Engineer: Which surface of the target does the binder cover?

Analyst: The target is a bacterial DUF1801 domain-containing protein, and the binder lies across several strands and their neighbouring loops, a surface rich in tyrosine and lysine. All structures and binding effects here come from computation, not measurement.

Engineer: The target sequence is: MKAVAVSVDAYITGFPPATQAVLKQLRSVINTTARQAEEKISYGMPAFILHGKNLLYYAGYKNHVALYAIPNVKEFQKDYSKYKTSGKGTIQFPLDKPLPVTLIKRIVKYRIQQLTPKP

The starting binder, our first parent sequence, is: MDRKERIELIKMLLDTEFDDDEDPVTILADRFQYITQNLDELLEELYEVKKDDGYFDPKQKKLLDQVIKEIEKRKKQ

Predicted complex (target, then binder):
């Protein structure tokens, strides 16, 4: 079994500098949007935890970063069609283009709602 | 992580699109072993995912078969 990073910082440091920059930006957008969420390594990749549940996962690859556990709802269909997506909870952002920060914030806010009990 | 949550994460990871110069079988096999250390239990979970016929397209079904074969190989070593 390969060694697993013990922290999100260590995970990101294991990538080439250009990938690190994109991962750090993705991390920051999620963190500032989900301020109550705790971050950790879950199953070999960075995760954000909210209310004891996994909010989102992300991972670096050679030429893209991926975001997992995204909402699969009609509201996002058109936005997702601009990217490689499974239509089943996965979206990929190429490293050579700017991250869609506004879309990522909307994804995070929707996920927060899904995990937050209503009074 | 309970079994239902592990199966859902396995499904999401199988949906990853890999570049031509990546090795998706090795990447996914490594990650799945981190999810489930017991290879017999992991194989049972992967076979359960395979039985969900309507979930994956043919490319993802082929990838799942290749990952199962890789885990079986690792179990024997």
């Amino acid at each position: 079994m390969k060694a697993v990073a013990v922290s999100v910082d260590a995970y990101i440091t294991g990538f080439p500098p250009a990938t690190q920059a994109v991962l750090k930006q993705l991390r920051s957008v999620i963190n500032t949007t989900a301020r109550q969420a705790e971050e950790k390594i879950s199953y070999g990749m960075p995760a954000f935890i909210l209310h004891g549940k996994n909010l989102l996962y992300y991972a670096g690859y050679k030429n893209h970063v991926a975001l997992y556990a995204i909402p699969n709802v009609k509201e996002f269909q058109k936005d997702y069609s601009k990217y490689k997506t499974s239509g089943k909870g996965t979206i990929q952002f190429p490293l050579d283009k700017p991250l869609p920060v506004t879309l990522i914030k909307r994804i995070v806010k929707y996920r927060i709602q899904q995990l937050t009990p209503k009074p | 992580m309970d079994r239902k949550e592990r199966i859902e994460l396995i499904k999401m990871l199988l949906d990853t699109e890999f570049d031509d110069d990546e090795d998706p079988v090795t990447i996914l096999a490594d990650r799945f072993q981190y999810i489930t250390q017991n290879l017999d239990e992991l194989l049972e979970e992967l076979y359960e995912v395979k039985k969900d016929d309507g979930y994956f397209d043919p490319k993802q079904k082929k990838l799942l078969d290749q990952v199962i074969k890789e885990i079986e190989k690792r179990k024997k070593q």

Tell me if E22P compromises binding.

Analyst: No, predicted binding is intact. The binder's loop residue Glu22 rests against the target's Lys62 and hydrogen-bonds to its backbone. Proline only grazes the target's Ala69 and Lys88, in a different pose. The parent sequence stays.

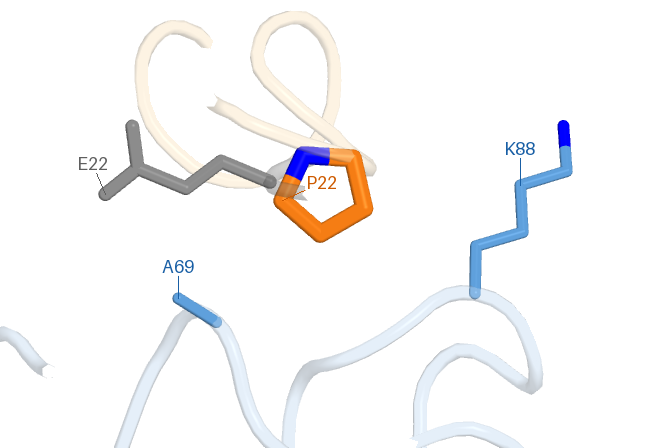
E22P near target Ala69 and Lys88, with the old binder overlaid on the new pose, the old side chain gray, the new orange and target residues blue. In every panel, a dashed line is a polar contact in that particular model; the text goes by what most predictions agree on, which may be fewer bonds.

Engineer: Does the binder bind the target better with E22I?

Analyst: No, it is predicted to bind worse, so the replacement is dropped. No reliable pose emerges. Since proline is tolerated, losing glutamate's hold on the target's Lys62 cannot be the whole explanation.

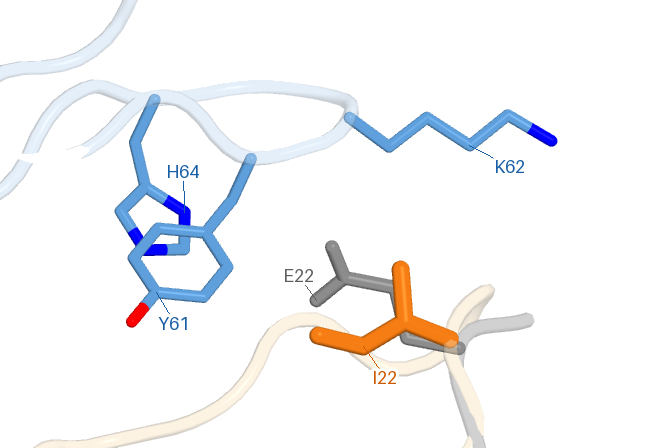
E22I overlaid on the earlier pose, near target Tyr61, Lys62 and His64.

Engineer: Is D15I likely to harm binding?

Analyst: No, it is likely neutral, and Asp15 stays. In the binder's first helix, aspartate lies against the target's Ser86. Isoleucine also reaches the target's Lys88, but the added contact brings no predicted benefit.

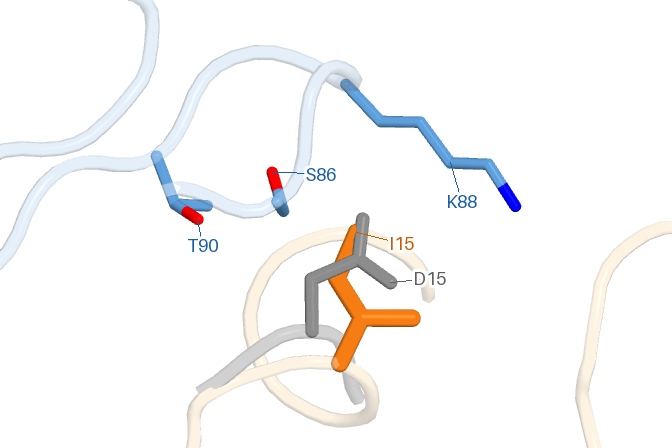
D15I beside target Ser86, Lys88 and Thr90.

Engineer: Would E17L with D21F be a step backward?

Analyst: Yes, predicted binding worsens, and neither is kept. In the binder's loop, Glu17 makes a backbone hydrogen bond to the target's Gln92, and Asp21 a salt bridge to its Lys62. The design has no dependable pose. Phenylalanine cannot form that salt bridge, though either replacement could be responsible.

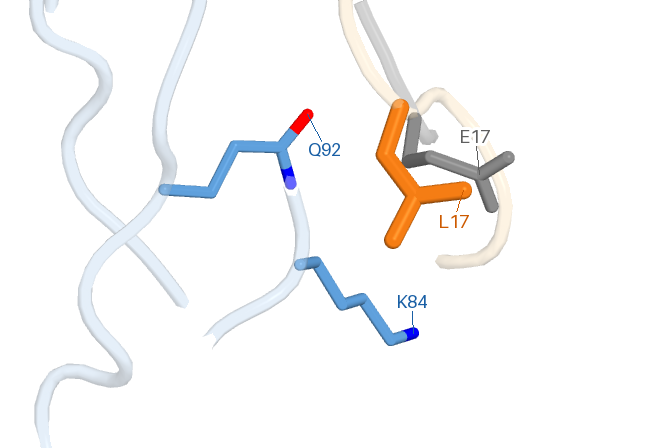
E17L overlaid on the earlier pose, near target Lys84 and Gln92.

Engineer: Is the Y34N design a better binder than the parent sequence?

Analyst: Yes, it is the better binder in the predictions and becomes the parent sequence. Tyr34, in the binder's second helix, touches the target's Val4, Tyr43 and Gly44. The smaller, polar asparagine keeps only the latter two, so the contacts don't explain the gain.

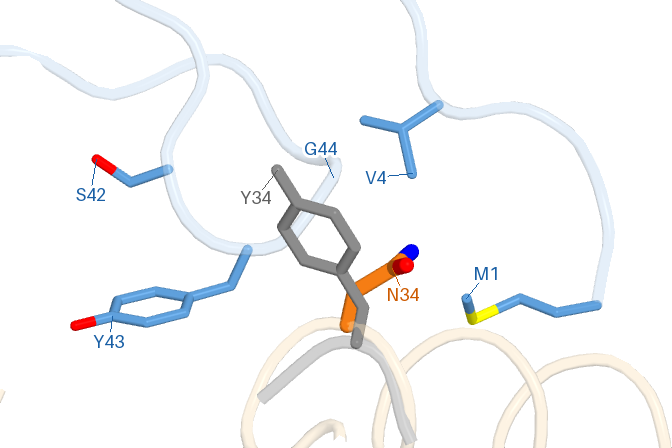
Y34N among target Met1, Val4, Tyr43 and Gly44.

Engineer: What is the net effect of D65K on binding?

Analyst: No net effect is predicted, and it isn't carried forward. Neither side chain at this site in the binder's fourth helix touches the target consistently, which probably explains why reversing the charge matters little.

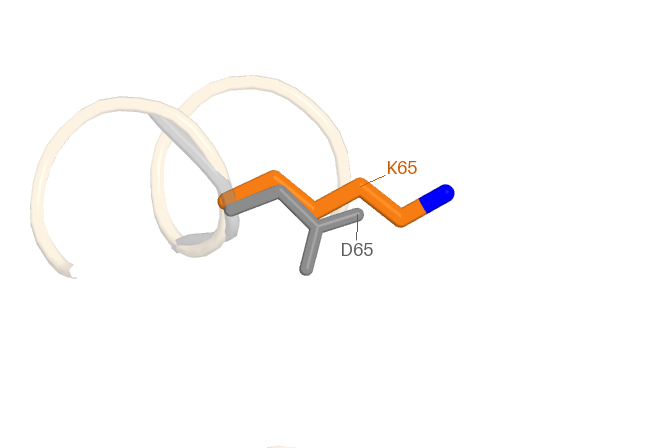
D65K, with no target residue close enough to draw.

Engineer: Tell me if Y55E with F56D compromises binding.

Analyst: No, computed binding holds, and the parent sequence stands. The binder's loop residue Tyr55 lies against the target's Lys88 and makes a backbone hydrogen bond to it, while Phe56 just brushes it. Neither acidic replacement keeps a lasting contact, so this design apparently manages without them.

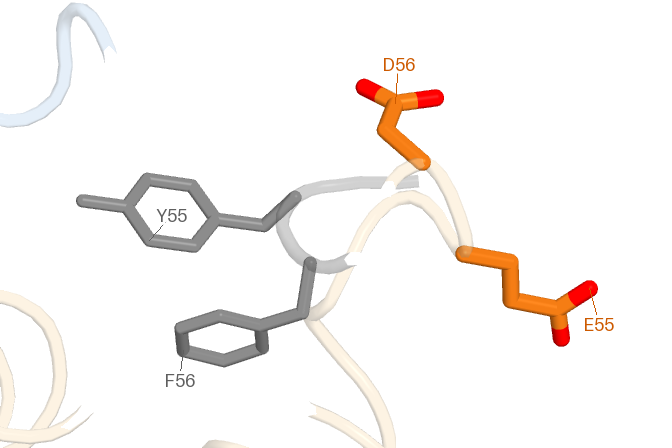
Y55E and F56D, with the old binder overlaid on the new pose and no target residue close enough to draw.

Engineer: Does the binder do better with T16D and E17P?

Analyst: No, predicted binding is worse, with no trustworthy pose, and both are discarded. The binder's Thr16 touches the target's Tyr61 and hydrogen-bonds to its Tyr68. Glu17 now has a salt bridge to the target's Lys84 besides the Gln92 bond. Proline lacks both the charge and a backbone NH, and aspartate may sit poorly between aromatic rings, but their effects can't be separated.

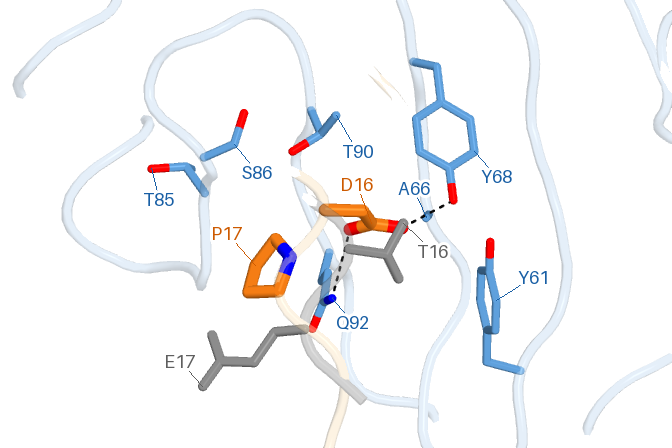
T16D and E17P near target Tyr61, Tyr68 and Gln92.

Engineer: Is D15Y likely to be harmful?

Analyst: No, it is likely beneficial, and joins the parent sequence. The binder's Asp15 now contacts the target's Ser86 and Lys88, forming a salt bridge with the lysine. Tyrosine gives up that bridge but touches both. Elsewhere, binder Glu5 gains a hydrogen bond to target Asn54, and binder Arg6 meets target Tyr43 as binder Asn34 leaves it. The ring may cover lysine's hydrocarbon stem well, though isoleucine's neutral result suggests greasiness alone is insufficient.

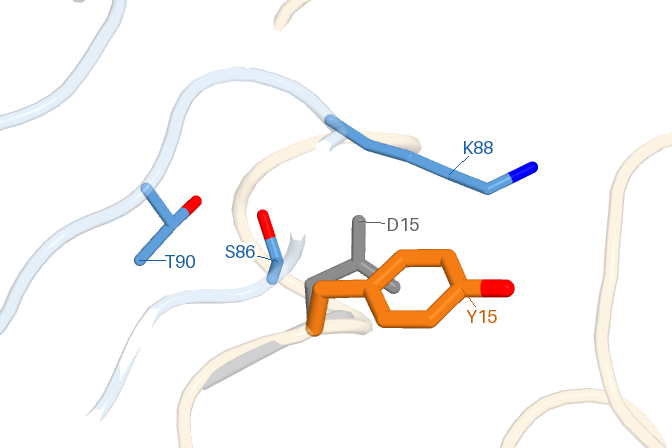
D15Y beside target Ser86, Lys88 and Thr90.

Engineer: Would E5P with M12D set the binder back?

Analyst: No, it is a predicted step forward, and both are kept. In the first helix, Glu5 hydrogen-bonds to the target's Asn54 and Tyr57, whereas proline merely skims Asn54. Asp12 retains methionine's contacts with the target's Tyr68 and Gly89 and its backbone bond to Thr90, but trades packing on Ala69 for a hydrogen bond to that residue's backbone. This bond may help, although neither replacement is tested alone.

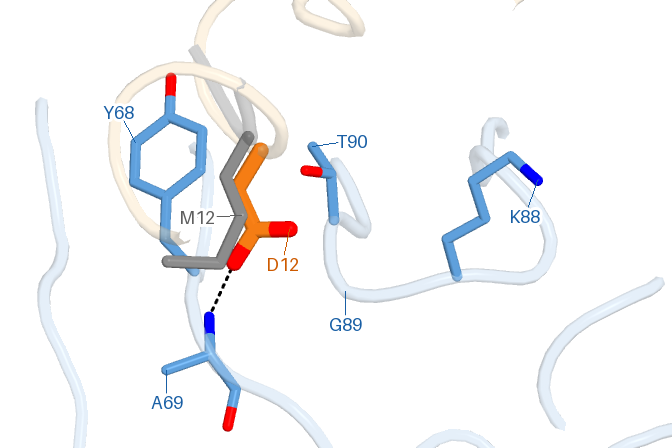
M12D among target Tyr68, Ala69, Gly89 and Thr90.

Engineer: Is the design with L13I and R31K a better binder than the parent sequence?

Analyst: Yes, it is computed to be better, and becomes the new parent sequence. Ile13, in the first helix, sits against the target's Met45 and Tyr68 as leucine does. In the second helix, Arg31 touches the target's Met45 and hydrogen-bonds to Tyr61, while lysine simply leans on Tyr61. The binder's loop also loses some contacts, so the reason for the gain is unclear.

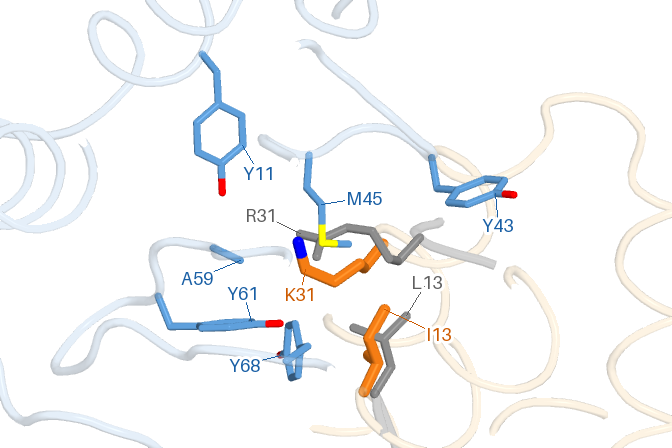
L13I and R31K near target Met45, Tyr61 and Tyr68.

Engineer: What is the net effect of R6Y with I13Q?

Analyst: A predicted net loss, so both are left behind. Tyr6, in the first helix, touches the target's Tyr43 as arginine does, and Gln13 keeps isoleucine's neighbours, the target's Met45 and Tyr68. A polar amide may be costly on that greasy patch, but Tyr6 could also contribute.

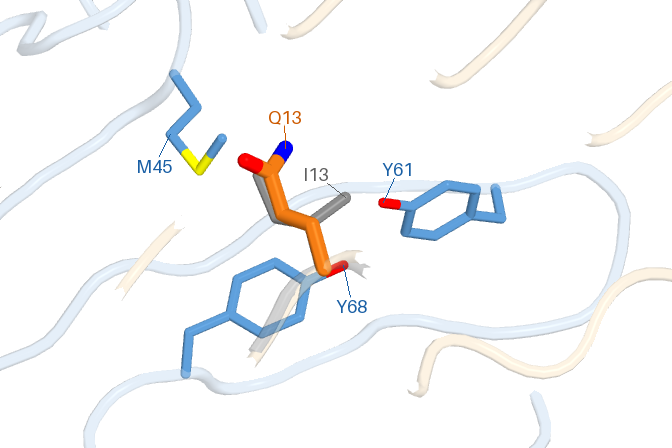
I13Q beside target Met45, Tyr61 and Tyr68.

Engineer: Tell me if L9Q with D19S compromises binding.

Analyst: Yes, predicted binding suffers badly, no convincing pose remains, and neither is kept. Leu9, in the first helix, nestles among the target's Tyr43, Met45, Tyr57 and Tyr68, while loop residue Asp19 hydrogen-bonds to the target's Asn63. Putting glutamine in that hydrophobic cluster is a plausible cause, though the loop replacement may share the blame.

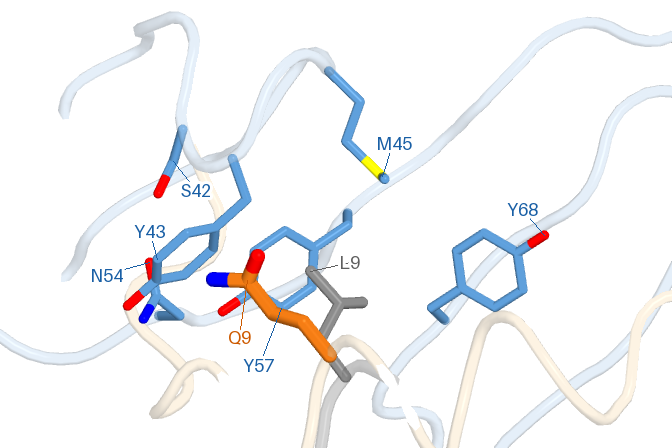
L9Q overlaid on the earlier pose, among target Tyr43, Met45, Tyr57 and Tyr68.

Engineer: Does the binder bind better with I13V and Y15L?

Analyst: Yes, modelled binding improves, and both enter the parent sequence. The shorter Val13 keeps the target's Tyr68 but loses Met45, while Leu15 covers the target's Ser86 and Lys88 as tyrosine does. Smaller nonpolar side chains may let the helix settle better, but the contacts single out neither.

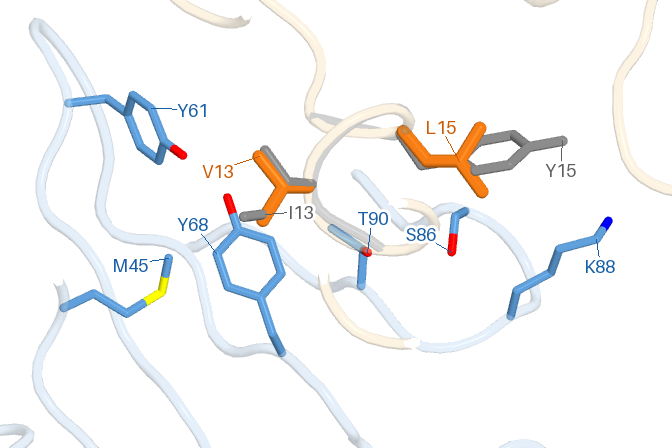
Y15L and I13V near target Met45, Tyr68, Ser86 and Lys88.

Engineer: Is L15Y with Y55R likely to be harmful?

Analyst: Yes, it is likely very harmful, and the parent sequence stays. Tyr15 adds the target's Thr90 to leucine's contacts, while Arg55 swaps tyrosine's packing on the target's Lys88 for a backbone hydrogen bond. Binder Glu17 also loses target Lys84. A positive charge near lysine may be unfavorable, but reversing Y15L could matter too.

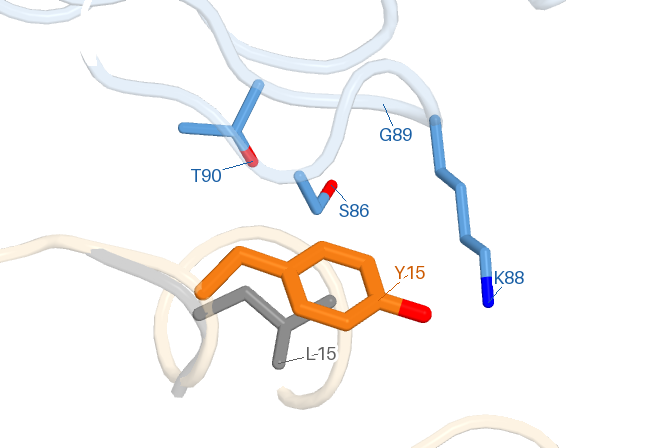
L15Y beside target Ser86, Lys88, Gly89 and Thr90.

Engineer: Would Y55M be a step backward?

Analyst: Yes, predicted binding worsens, so Tyr55 stays. Methionine also makes a backbone hydrogen bond to the target's Lys88 in place of the ring's packing. The ring seems useful here, but since an earlier parent sequence tolerates Y55E with F56D, its value may depend on context.

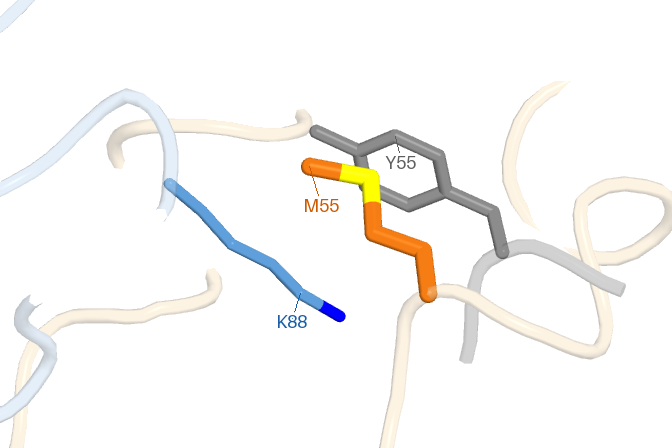
Y55M beside target Lys88.

Engineer: Which design is best overall?

Analyst: The one carrying E5P, M12D, L13V, D15L, R31K and Y34N. It is predicted to bind far better than the start, with a confidently modelled interface.

Its sequence is: MDRKPRIELIKDVLLTEFDDDEDPVTILADKFQNITQNLDELLEELYEVKKDDGYFDPKQKKLLDQVIKEIEKRKKQ

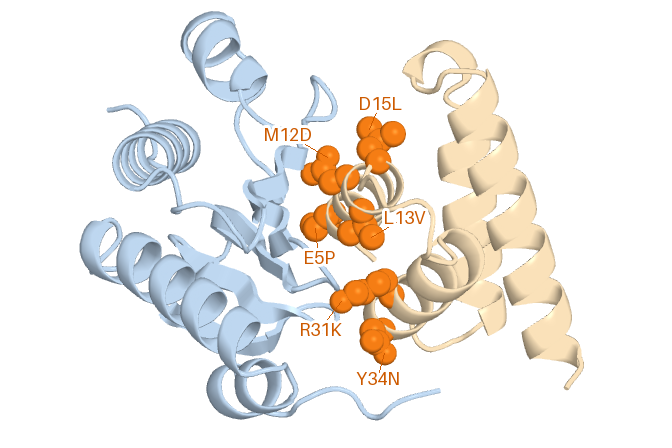
The final complex, with the target pale blue, the binder pale orange and side chains that differ from the start as orange spheres.

Engineer: What does this target want from a binder?

Analyst: The predictions favor a first helix with nonpolar side chains: Leu9 among the target's Tyr43, Met45, Tyr57 and Tyr68, a small Val13 on Tyr68, and Leu15 against Ser86 and Lys88. Between them, Asp12 hydrogen-bonds to the target's Ala69 backbone.

In the following loop, they favor keeping polar partners: the binder's Thr16 for the target's Tyr68, Glu17 for Lys84 and Gln92, Asp19 for Asn63, and Asp21 for Lys62. Further along, they favor asparagine over tyrosine at binder position 34, and Tyr55's ring on the target's Lys88.

They discourage glutamine at binder positions 9 and 13, isoleucine at 22, methionine or arginine at 55, and stripping the loop's acidic side chains at 17, 19 and 21. Most of those warnings come from paired replacements, so the individual causes remain uncertain.